Fitting an antibody Fv to a helical face of a Clostridium DNA repair polymerase

This site mixes exposed hydrophobic side chains with acidic and basic ones on neighbouring helices, so a binder has to cover the greasy patches without leaving charges buried and unpaired. The target is a Clostridium nucleotidyltransferase/DNA polymerase involved in DNA repair, possibly just one domain of it. All structures here are computed, and all outcomes come from assessing the predicted interface, not from experiment.

Target: MLSIREVINMNIDFKICDILEKKVMTTTGEEQEIWIKKFDIFTNRNLFKQFNLKDKLEEVENIKKEVLKIVQ

Starting Fv: VH: QVQLQESGPGLVKPSETLSLTCTVSGYSEGSPYFLNWIRQPFGKGLEWMGYIGSRGYTRFNPSLKNRVTISRDTSKNQFSLKLSSVTAADTAVYYCARSDLFSGKDYWGQGTTVTVSS VL: DIQMTQSPSSLSASVGDRVTITCRASQDLDGTVNWYQQKPGKAPKLLIYYADILESGVPSRFSGSGSGTDYTFTISSLQPEDIATYFCQQNFLRSTTFGGGTKLEIK

Co-folded model of the target and the binder:
């Protein structure tokens, strides 16, 4: 059974994924390539947790922070 | 459990557009996902053709030289493949597949054979 | 574009043998390699994802390992029902490529 905090975190991550996908869809050229990379990194976060890849997990958190600024 | 089923014409004439639909049914948790088309010529390997994301982002195999279009109709739980200007080399079994982005789970249809012949 | 070189293309082994199949990528994949089993007339079945994690219900004789550009799929003790074609798939940064496949037969 997931805790309330775990459910809240899942919903935030789903929203981040949605925004990243839309950024990829609405940009072009070099900017789009940057957003594609961020989208791909964020969607692999469970793999990074599985293998305890700390540098990649930090990158996931930085992407999350960046995207949350966009919606603020 | 998520289930996928391909449908469409089994015979397509050369130079025409191959068009297939995949119907996705069963329980879905709202997790982000990709919906893929993969093909396999008889006796040969698998070729990924492209995907469409849960919000509409598409990505295609560059070897198909922009002949591929993938679209979705979320109201019908369907997504579609169009492959333009087909030749005999496009004869294959075509699979649709769903890849859940966070769980790592994937689901495949049974495949449908498309023959390109006059 | 990421190239996947799978070897061998075919393999014949006896029941009980240890079987090893390899895939080499043209660039570092960070462990985003899947392994599929395909029996004739059937869709591919996922056996292993993220290089070394068994899918639910997959027998423990199947395993995967590797990192970087080199990935290995192993059947520790070959069984008659393991006759199939096996494919690796890279899914690094959602760029998808399949290896050429390995047809596995029993001697």
């Amino acid at each position: 059974m997931l805790s309330i905090r775990e459910v809240i975190n899942m919903n935030i991550d789903f929203k981040i994924c949605d925004i990243l996908e839309k950024k990829v869809m609405t940009t072009t050229g070099e900017e789009q390539e940057i957003w594609i990379k961020k989208f791909d990194i964020f969607t692999n976060r469970n793999l990074f947790k599985q293998f305890n890849l700390k540098d990649k997990l930090e990158e996931v958190e930085n992407i999350k922070k960046e995207v949350l600024k966009i919606v603020q | 459990q998520v289930q996928l089923q391909e449908s469409g014409p089994g015979l397509v004439k050369p130079s025409e557009t191959l068009s297939l639909t995949c119907t996705v049914s069963g329980y879905s948790e709202g997790s982000p996902y990709f919906l893929n088309w993969i093909r396999q010529p008889f006796g040969k390997g698998l070729e990924w053709m492209g995907y469409i994301g849960s919000r509409g982002y598409t990505r295609f195999n560059p070897s198909l030289k922009n002949r591929v279009t993938i679209s979705r109709d979320t109201s019908k739980n369907q997504f579609s493949l169009k492959l333009s200007s087909v030749t005999a080399a496009d004869t294959a079994v075509y699979y649709c597949a769903r890849s859940d982005l966070f769980s790592g789970k994937d689901y495949w249809g049974q495949g449908t054979t498309v023959t390109v012949s006059s | 574009d990421i190239q996947m070189t799978q070897s061998p293309s075919s393999l014949s082994a006896s029941v009980g043998d240890r079987v090893t199949i390899t895939c080499r990528a043209s660039q570092d994949l960070d462990g985003t390699v899947n392994w599929y089993q395909q029996k004739p007339g059937k869709a591919p079945k996922l056996l292993i994802y993220y290089a070394d994690i068994l899918e639910s219900g997959v027998p423990s004789r199947f395993s995967g390992s590797g990192s970087g550009t080199d990935y290995t799929f192993t059947i520790s003790s070959l069984q008659p029902e393991d006759i199939a074609t096996y494919f690796c798939q890279q899914n690094f940064l959602r760029s998808t490529t399949f290896g050429g496949g390995t047809k596995l037969e029993i001697k």

Numbering runs sequentially along each chain. Binder residues are marked VH or VL, and unmarked residues belong to the target. The starting Fv is our first working design.

The first round, VL R94→P, ranks lower. The arginine only grazes D40 and T43, and the variant has no reliable pose to inspect. Proline restricts the backbone and removes its amide hydrogen, so it may distort CDR-L3.

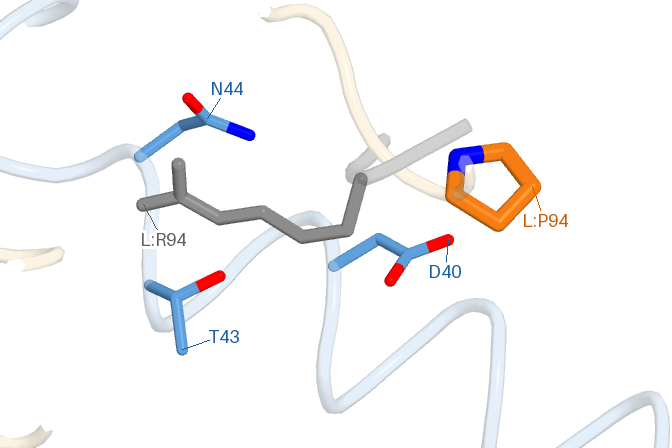
VL R94→P near target D40, T43 and N44, with the old side chain gray, the new one orange and the target blue. The close-ups each come from a single predicted structure, whose polar contacts are dashed; a bond that most other predictions lack is treated as absent in the text.

VH G56→S with VH Y57→G also ranks lower. Both original residues make backbone hydrogen bonds to E21, and the tyrosine lies against E21, V24, M25 and F39. The new pose is uncertain. Losing the ring could empty that hydrophobic patch, though serine may contribute too.

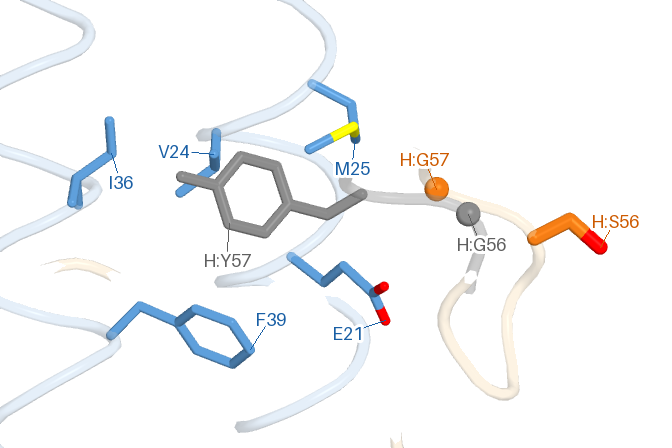
VH G56→S and Y57→G beside target E21, V24, M25 and F39.

Combining VH R55→E, L101→W and F102→L gives a lower rank. VH R55 forms a salt bridge with D18, VH L101 rests on T43, and VH F102 nestles among D13, F14, C17, F42 and R45. Without a dependable pose, an acid beside D18 and a missing aromatic ring are both only suspects.

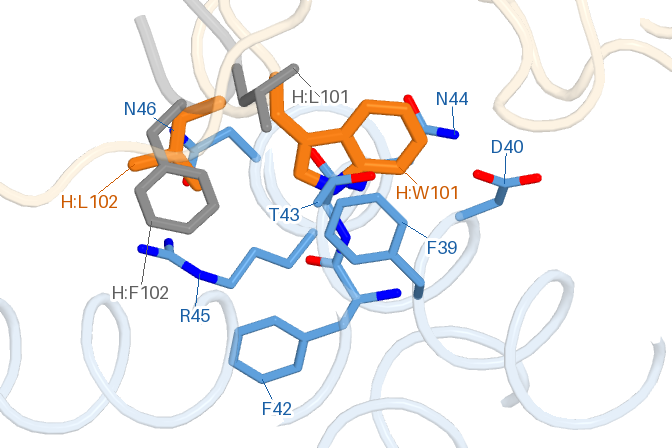
VH L101→W and F102→L, overlaid on the earlier pose, near target F39, F42, T43 and R45.

On its own, VH G56→L ranks lower. The glycine binds E21 through its backbone, and the leucine variant cannot be placed with confidence. I infer that this turn needs glycine's small size or conformational freedom.

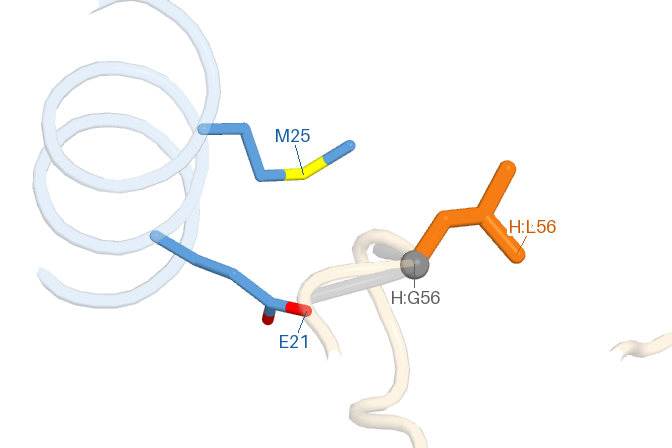
VH G56→L, overlaid on the earlier pose, near target E21 and M25.

VH S31→G plus VH L101→N leaves the rank about the same, and we keep the working design. The original residues touch F14 and T43, respectively. Neither contact looks decisive, although the variant's pose is too uncertain to show what replaces them.

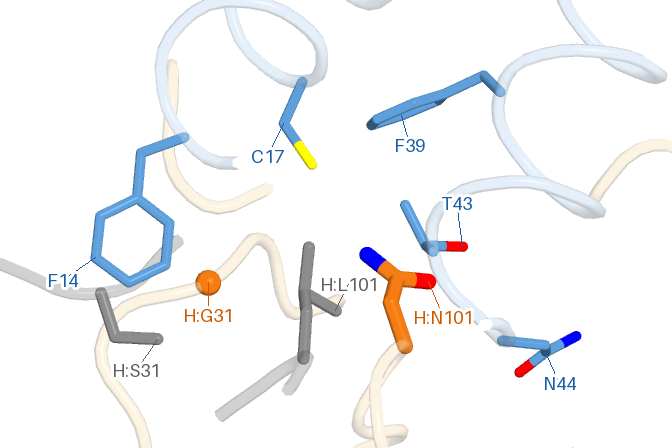
VH S31→G and L101→N with target F14, C17, F39 and T43.

With VH F34→S, the design ranks lower. The phenylalanine packs against F39, and serine yields no trustworthy pose. A small polar group probably cannot replace the ring, either against the target or in supporting neighbouring loops.

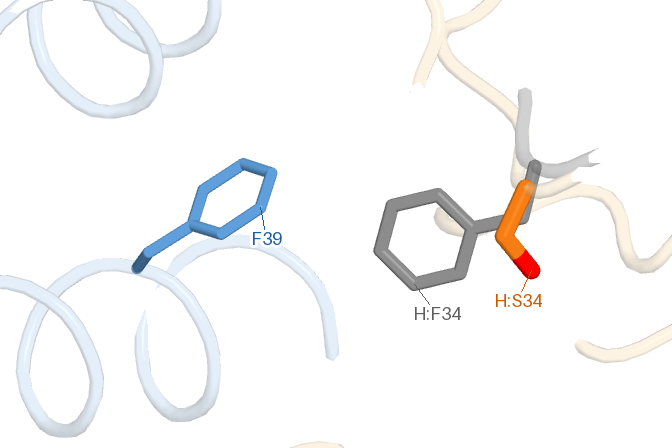
VH F34→S opposite target F39.

Together, VH Y57→F and VL I53→N rank higher and become the working design. VH F57 keeps the tyrosine's contacts and adds I36, while VL N53 turns simple packing against Q50 into a hydrogen bond. A less polar ring suits a hydrophobic patch and an amide suits a glutamine, so either could account for the gain.

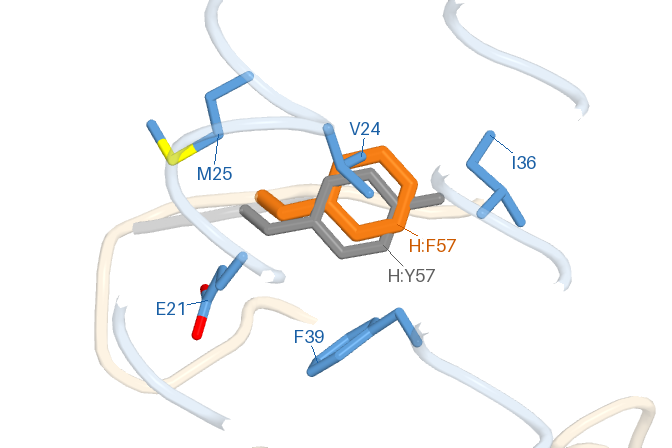
VH Y57→F among target E21, V24, M25, I36 and F39.

The set VH F34→A, VH R55→E and VL T32→N ranks far lower. It alters the residues facing F39, D18 and L47, and no clear pose emerges. Shrinking VH F34 echoes the serine result, and glutamate could be repelled by D18 and E21, but the effects cannot be separated.

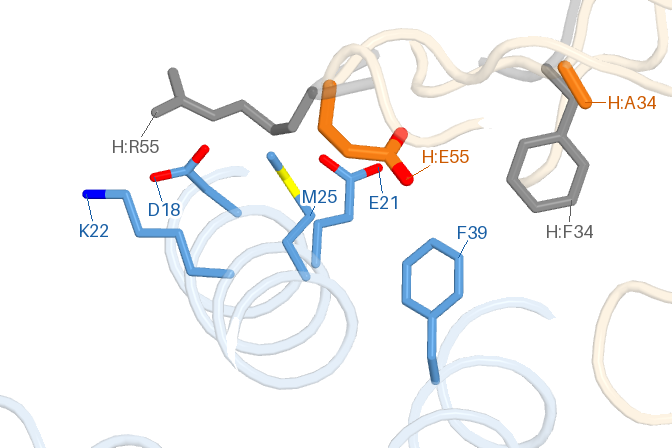
VH F34→A and R55→E near target D18, E21, K22 and F39.

VL R94→L ranks about level and is not kept. In the working design, the arginine contacts D40 and hydrogen-bonds to the T43 backbone, whereas leucine lies against I36, F39 and D40. Nearby, VH L101 gains F39, but VH R59 loses its salt bridge to D40. Added packing seems to offset lost polar contacts.

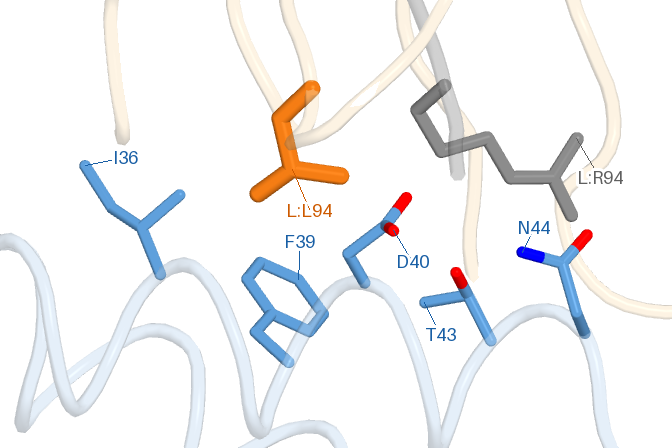
VL R94→L beside target I36, F39, D40 and T43.

A round with VH S54→T, VL Y50→V and VL L93→K ranks lower. Threonine retains the backbone bond to E21, and valine touches Q50 and F51 as well as L47. Lysine, however, gives up leucine's packing against D40 and I41 without forming a salt bridge, and VL R94 loses its bond to T43. These CDR-L3 losses may outweigh the valine's new contacts.

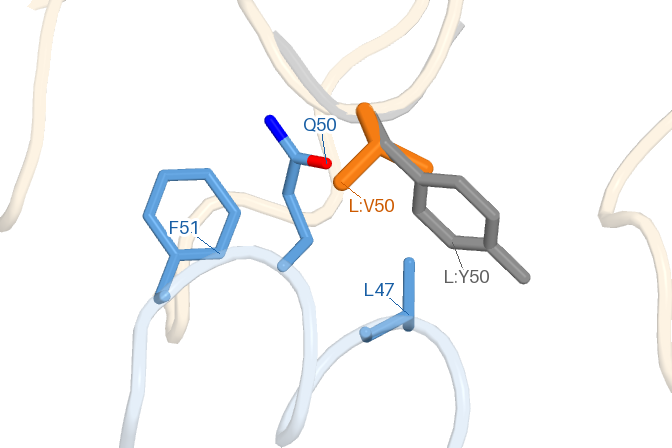
VL Y50→V with target L47, Q50 and F51.

The rank falls much lower with VH G30→W, VH P32→I and VL R94→T. VH G30 only brushes F14, VH P32 sits on F14 and C17, and VL R94 engages D40 and T43. The variant's placement is unreliable. Adding bulk while removing the proline could reshape CDR-H1, though the threonine may also cost something.

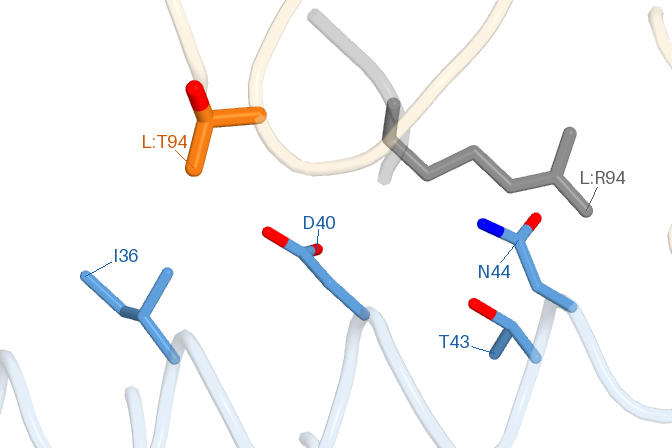
VL R94→T, overlaid on the earlier pose, near target I36, D40 and T43.

VH E29→V, R55→L and F102→L together rank far lower, again without a credible pose. VH E29 scarcely reaches F14, but the other substitutions remove the charge paired with D18 and the ring between F14 and F42. Both variants with leucine at VH 102 fare poorly, which casts suspicion on it without isolating it.

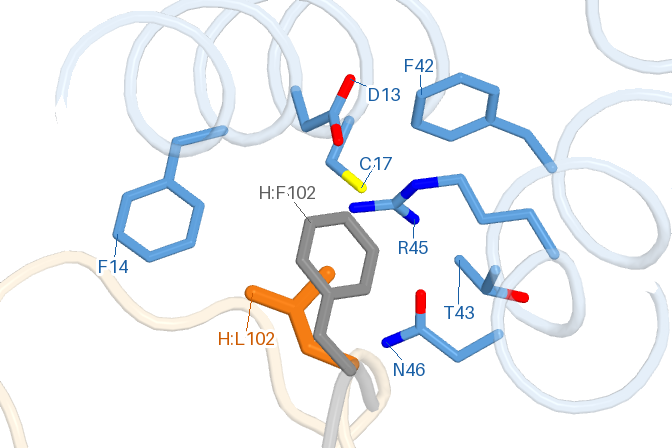
VH F102→L among target D13, F14, C17, F42 and R45.

VH G30→V makes no appreciable difference to the rank and is set aside. Valine, like glycine, only skims F14, so this peripheral position appears to tolerate a small branched side chain.

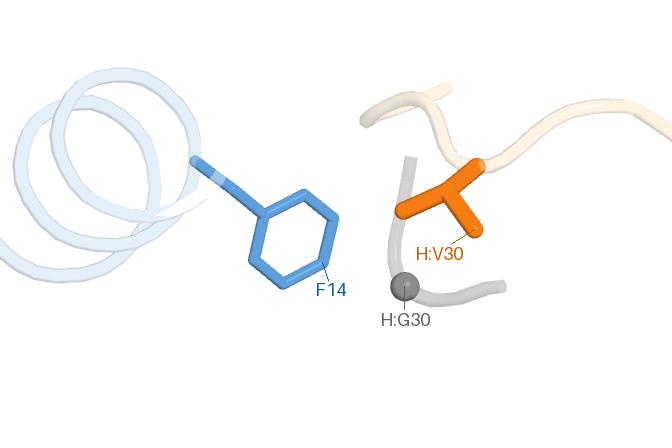
VH G30→V near target F14, with the old binder overlaid on the new pose.

Pairing VH F34→L with VH F102→Y ranks lower and leaves the pose in doubt. Leucine may cover F39 less well than the ring does, and tyrosine may push a hydroxyl into the snug site around F14 and C17. Even these conservative changes are unfavorable together.

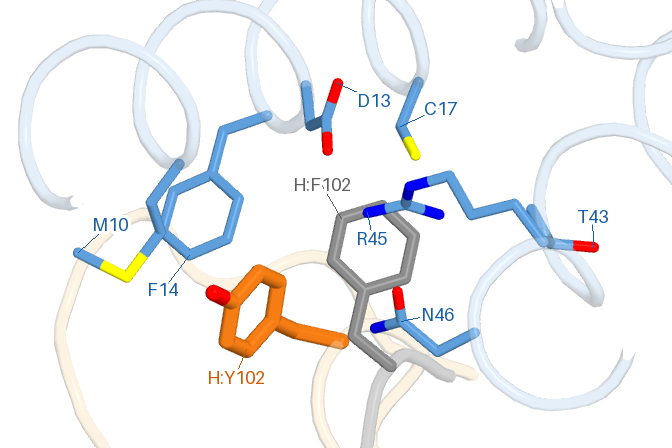
VH F102→Y near target M10, D13, F14, C17 and R45.

VH G30→T, G53→L and S103→T rank far higher, giving a new working design. VH L53 packs against E21, which glycine hardly reached. VH T30 only brushes M10 and F14, and VH T103 loses serine's faint contact with N46.

The surrounding interface shifts too: VH F57 gains Q32, VH R59 switches its salt bridge from D40 to E33, and VH L101 gains F39 as VH F34 leaves it. VH S31 also comes off F14. Leucine filling a gap is an appealing explanation, but the gain belongs to the whole set.

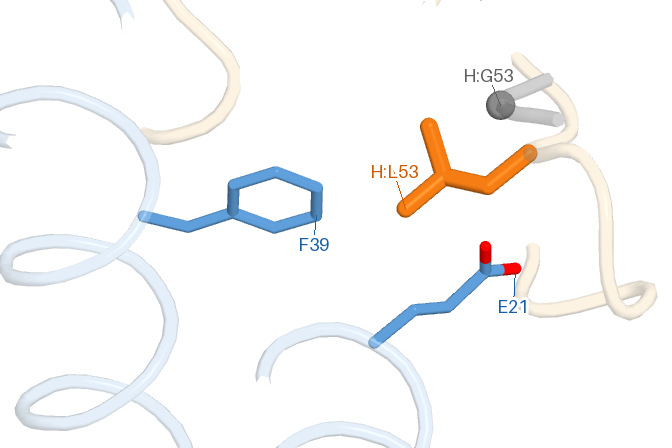
VH G53→L beside target E21 and F39.

VH R55→L, now alone, ranks higher and is carried forward. Arginine pairs with D18 but also sits close to the positive K22. Leucine packs against D18, E21 and K22 and keeps the backbone bond to E21, while VH S54 gains another hydrogen bond to E21 and VL Y50 reaches N46. Relieving repulsion while keeping the packing plausibly outweighs the salt bridge. The earlier loss with this substitution therefore probably reflects its companions or the different background.

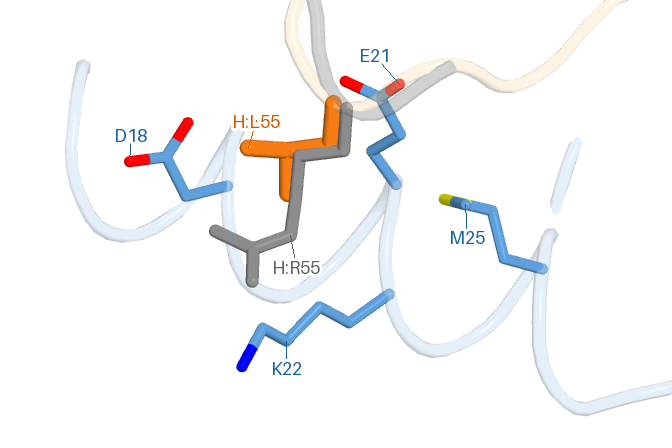
VH R55→L against target D18, E21 and K22.

VL T32→Q with VL R94→L ranks lower. Glutamine trades packing on L47 for a hydrogen bond to D40. Leucine touches I36, F39 and D40, but loses the salt bridge and backbone bond that arginine now makes with D40. VH F57 also slips off Q32 and I36. The same leucine was neutral earlier, so either the glutamine is costly or the arginine matters more in this pose.

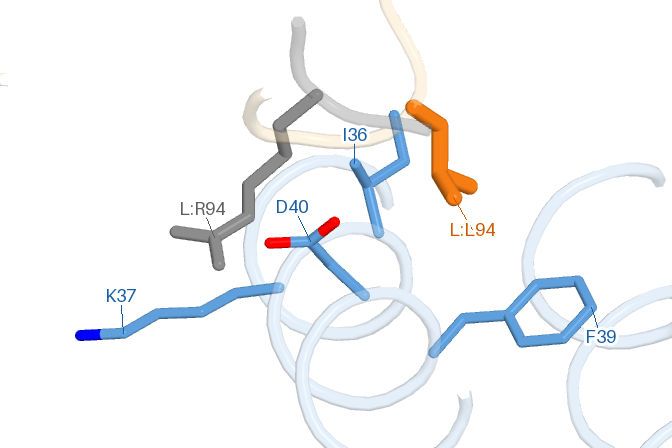
VL R94→L near target I36, K37, F39 and D40.

The best design overall carries VH G30→T, G53→L, R55→L, Y57→F and S103→T, plus VL I53→N. It ranks far higher than the start, and its interface is predicted with confidence.

Final Fv: VH: QVQLQESGPGLVKPSETLSLTCTVSGYSETSPYFLNWIRQPFGKGLEWMGYILSLGFTRFNPSLKNRVTISRDTSKNQFSLKLSSVTAADTAVYYCARSDLFTGKDYWGQGTTVTVSS VL: DIQMTQSPSSLSASVGDRVTITCRASQDLDGTVNWYQQKPGKAPKLLIYYADNLESGVPSRFSGSGSGTDYTFTISSLQPEDIATYFCQQNFLRSTTFGGGTKLEIK

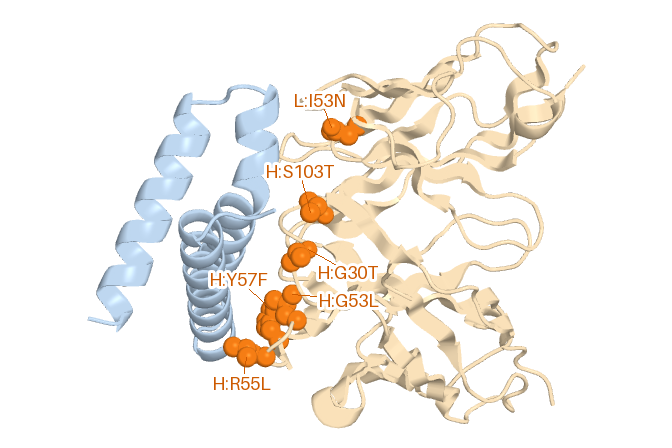
The final complex, with the target pale blue, the binder pale orange and side chains that differ from the start as orange spheres.

The predictions favor a binder that presents phenylalanine to two patches: VH F102 at F14, C17 and F42, and VH F57 at V24, M25 and I36. Between them, CDR-H2 holds E21 with hydrogen bonds, using serine at VH 54 and glycine at VH 56, with leucines at VH 53 and 55 providing packing. Charges fit where they have clear partners, as VH R59 does with E33, VL R94 with D40 and VL D30 with K56. An amide at VL 53 suits Q50.

They disfavor proline at VL 94, bulk at VH 56 and a small residue at VH 34. Beside D18 and K22, a neutral aliphatic side chain at VH 55 is preferred to arginine. Glutamate there, replacements for VH F102 and loss of the ring at VH 57 also look best avoided, though that evidence comes only from combined substitutions.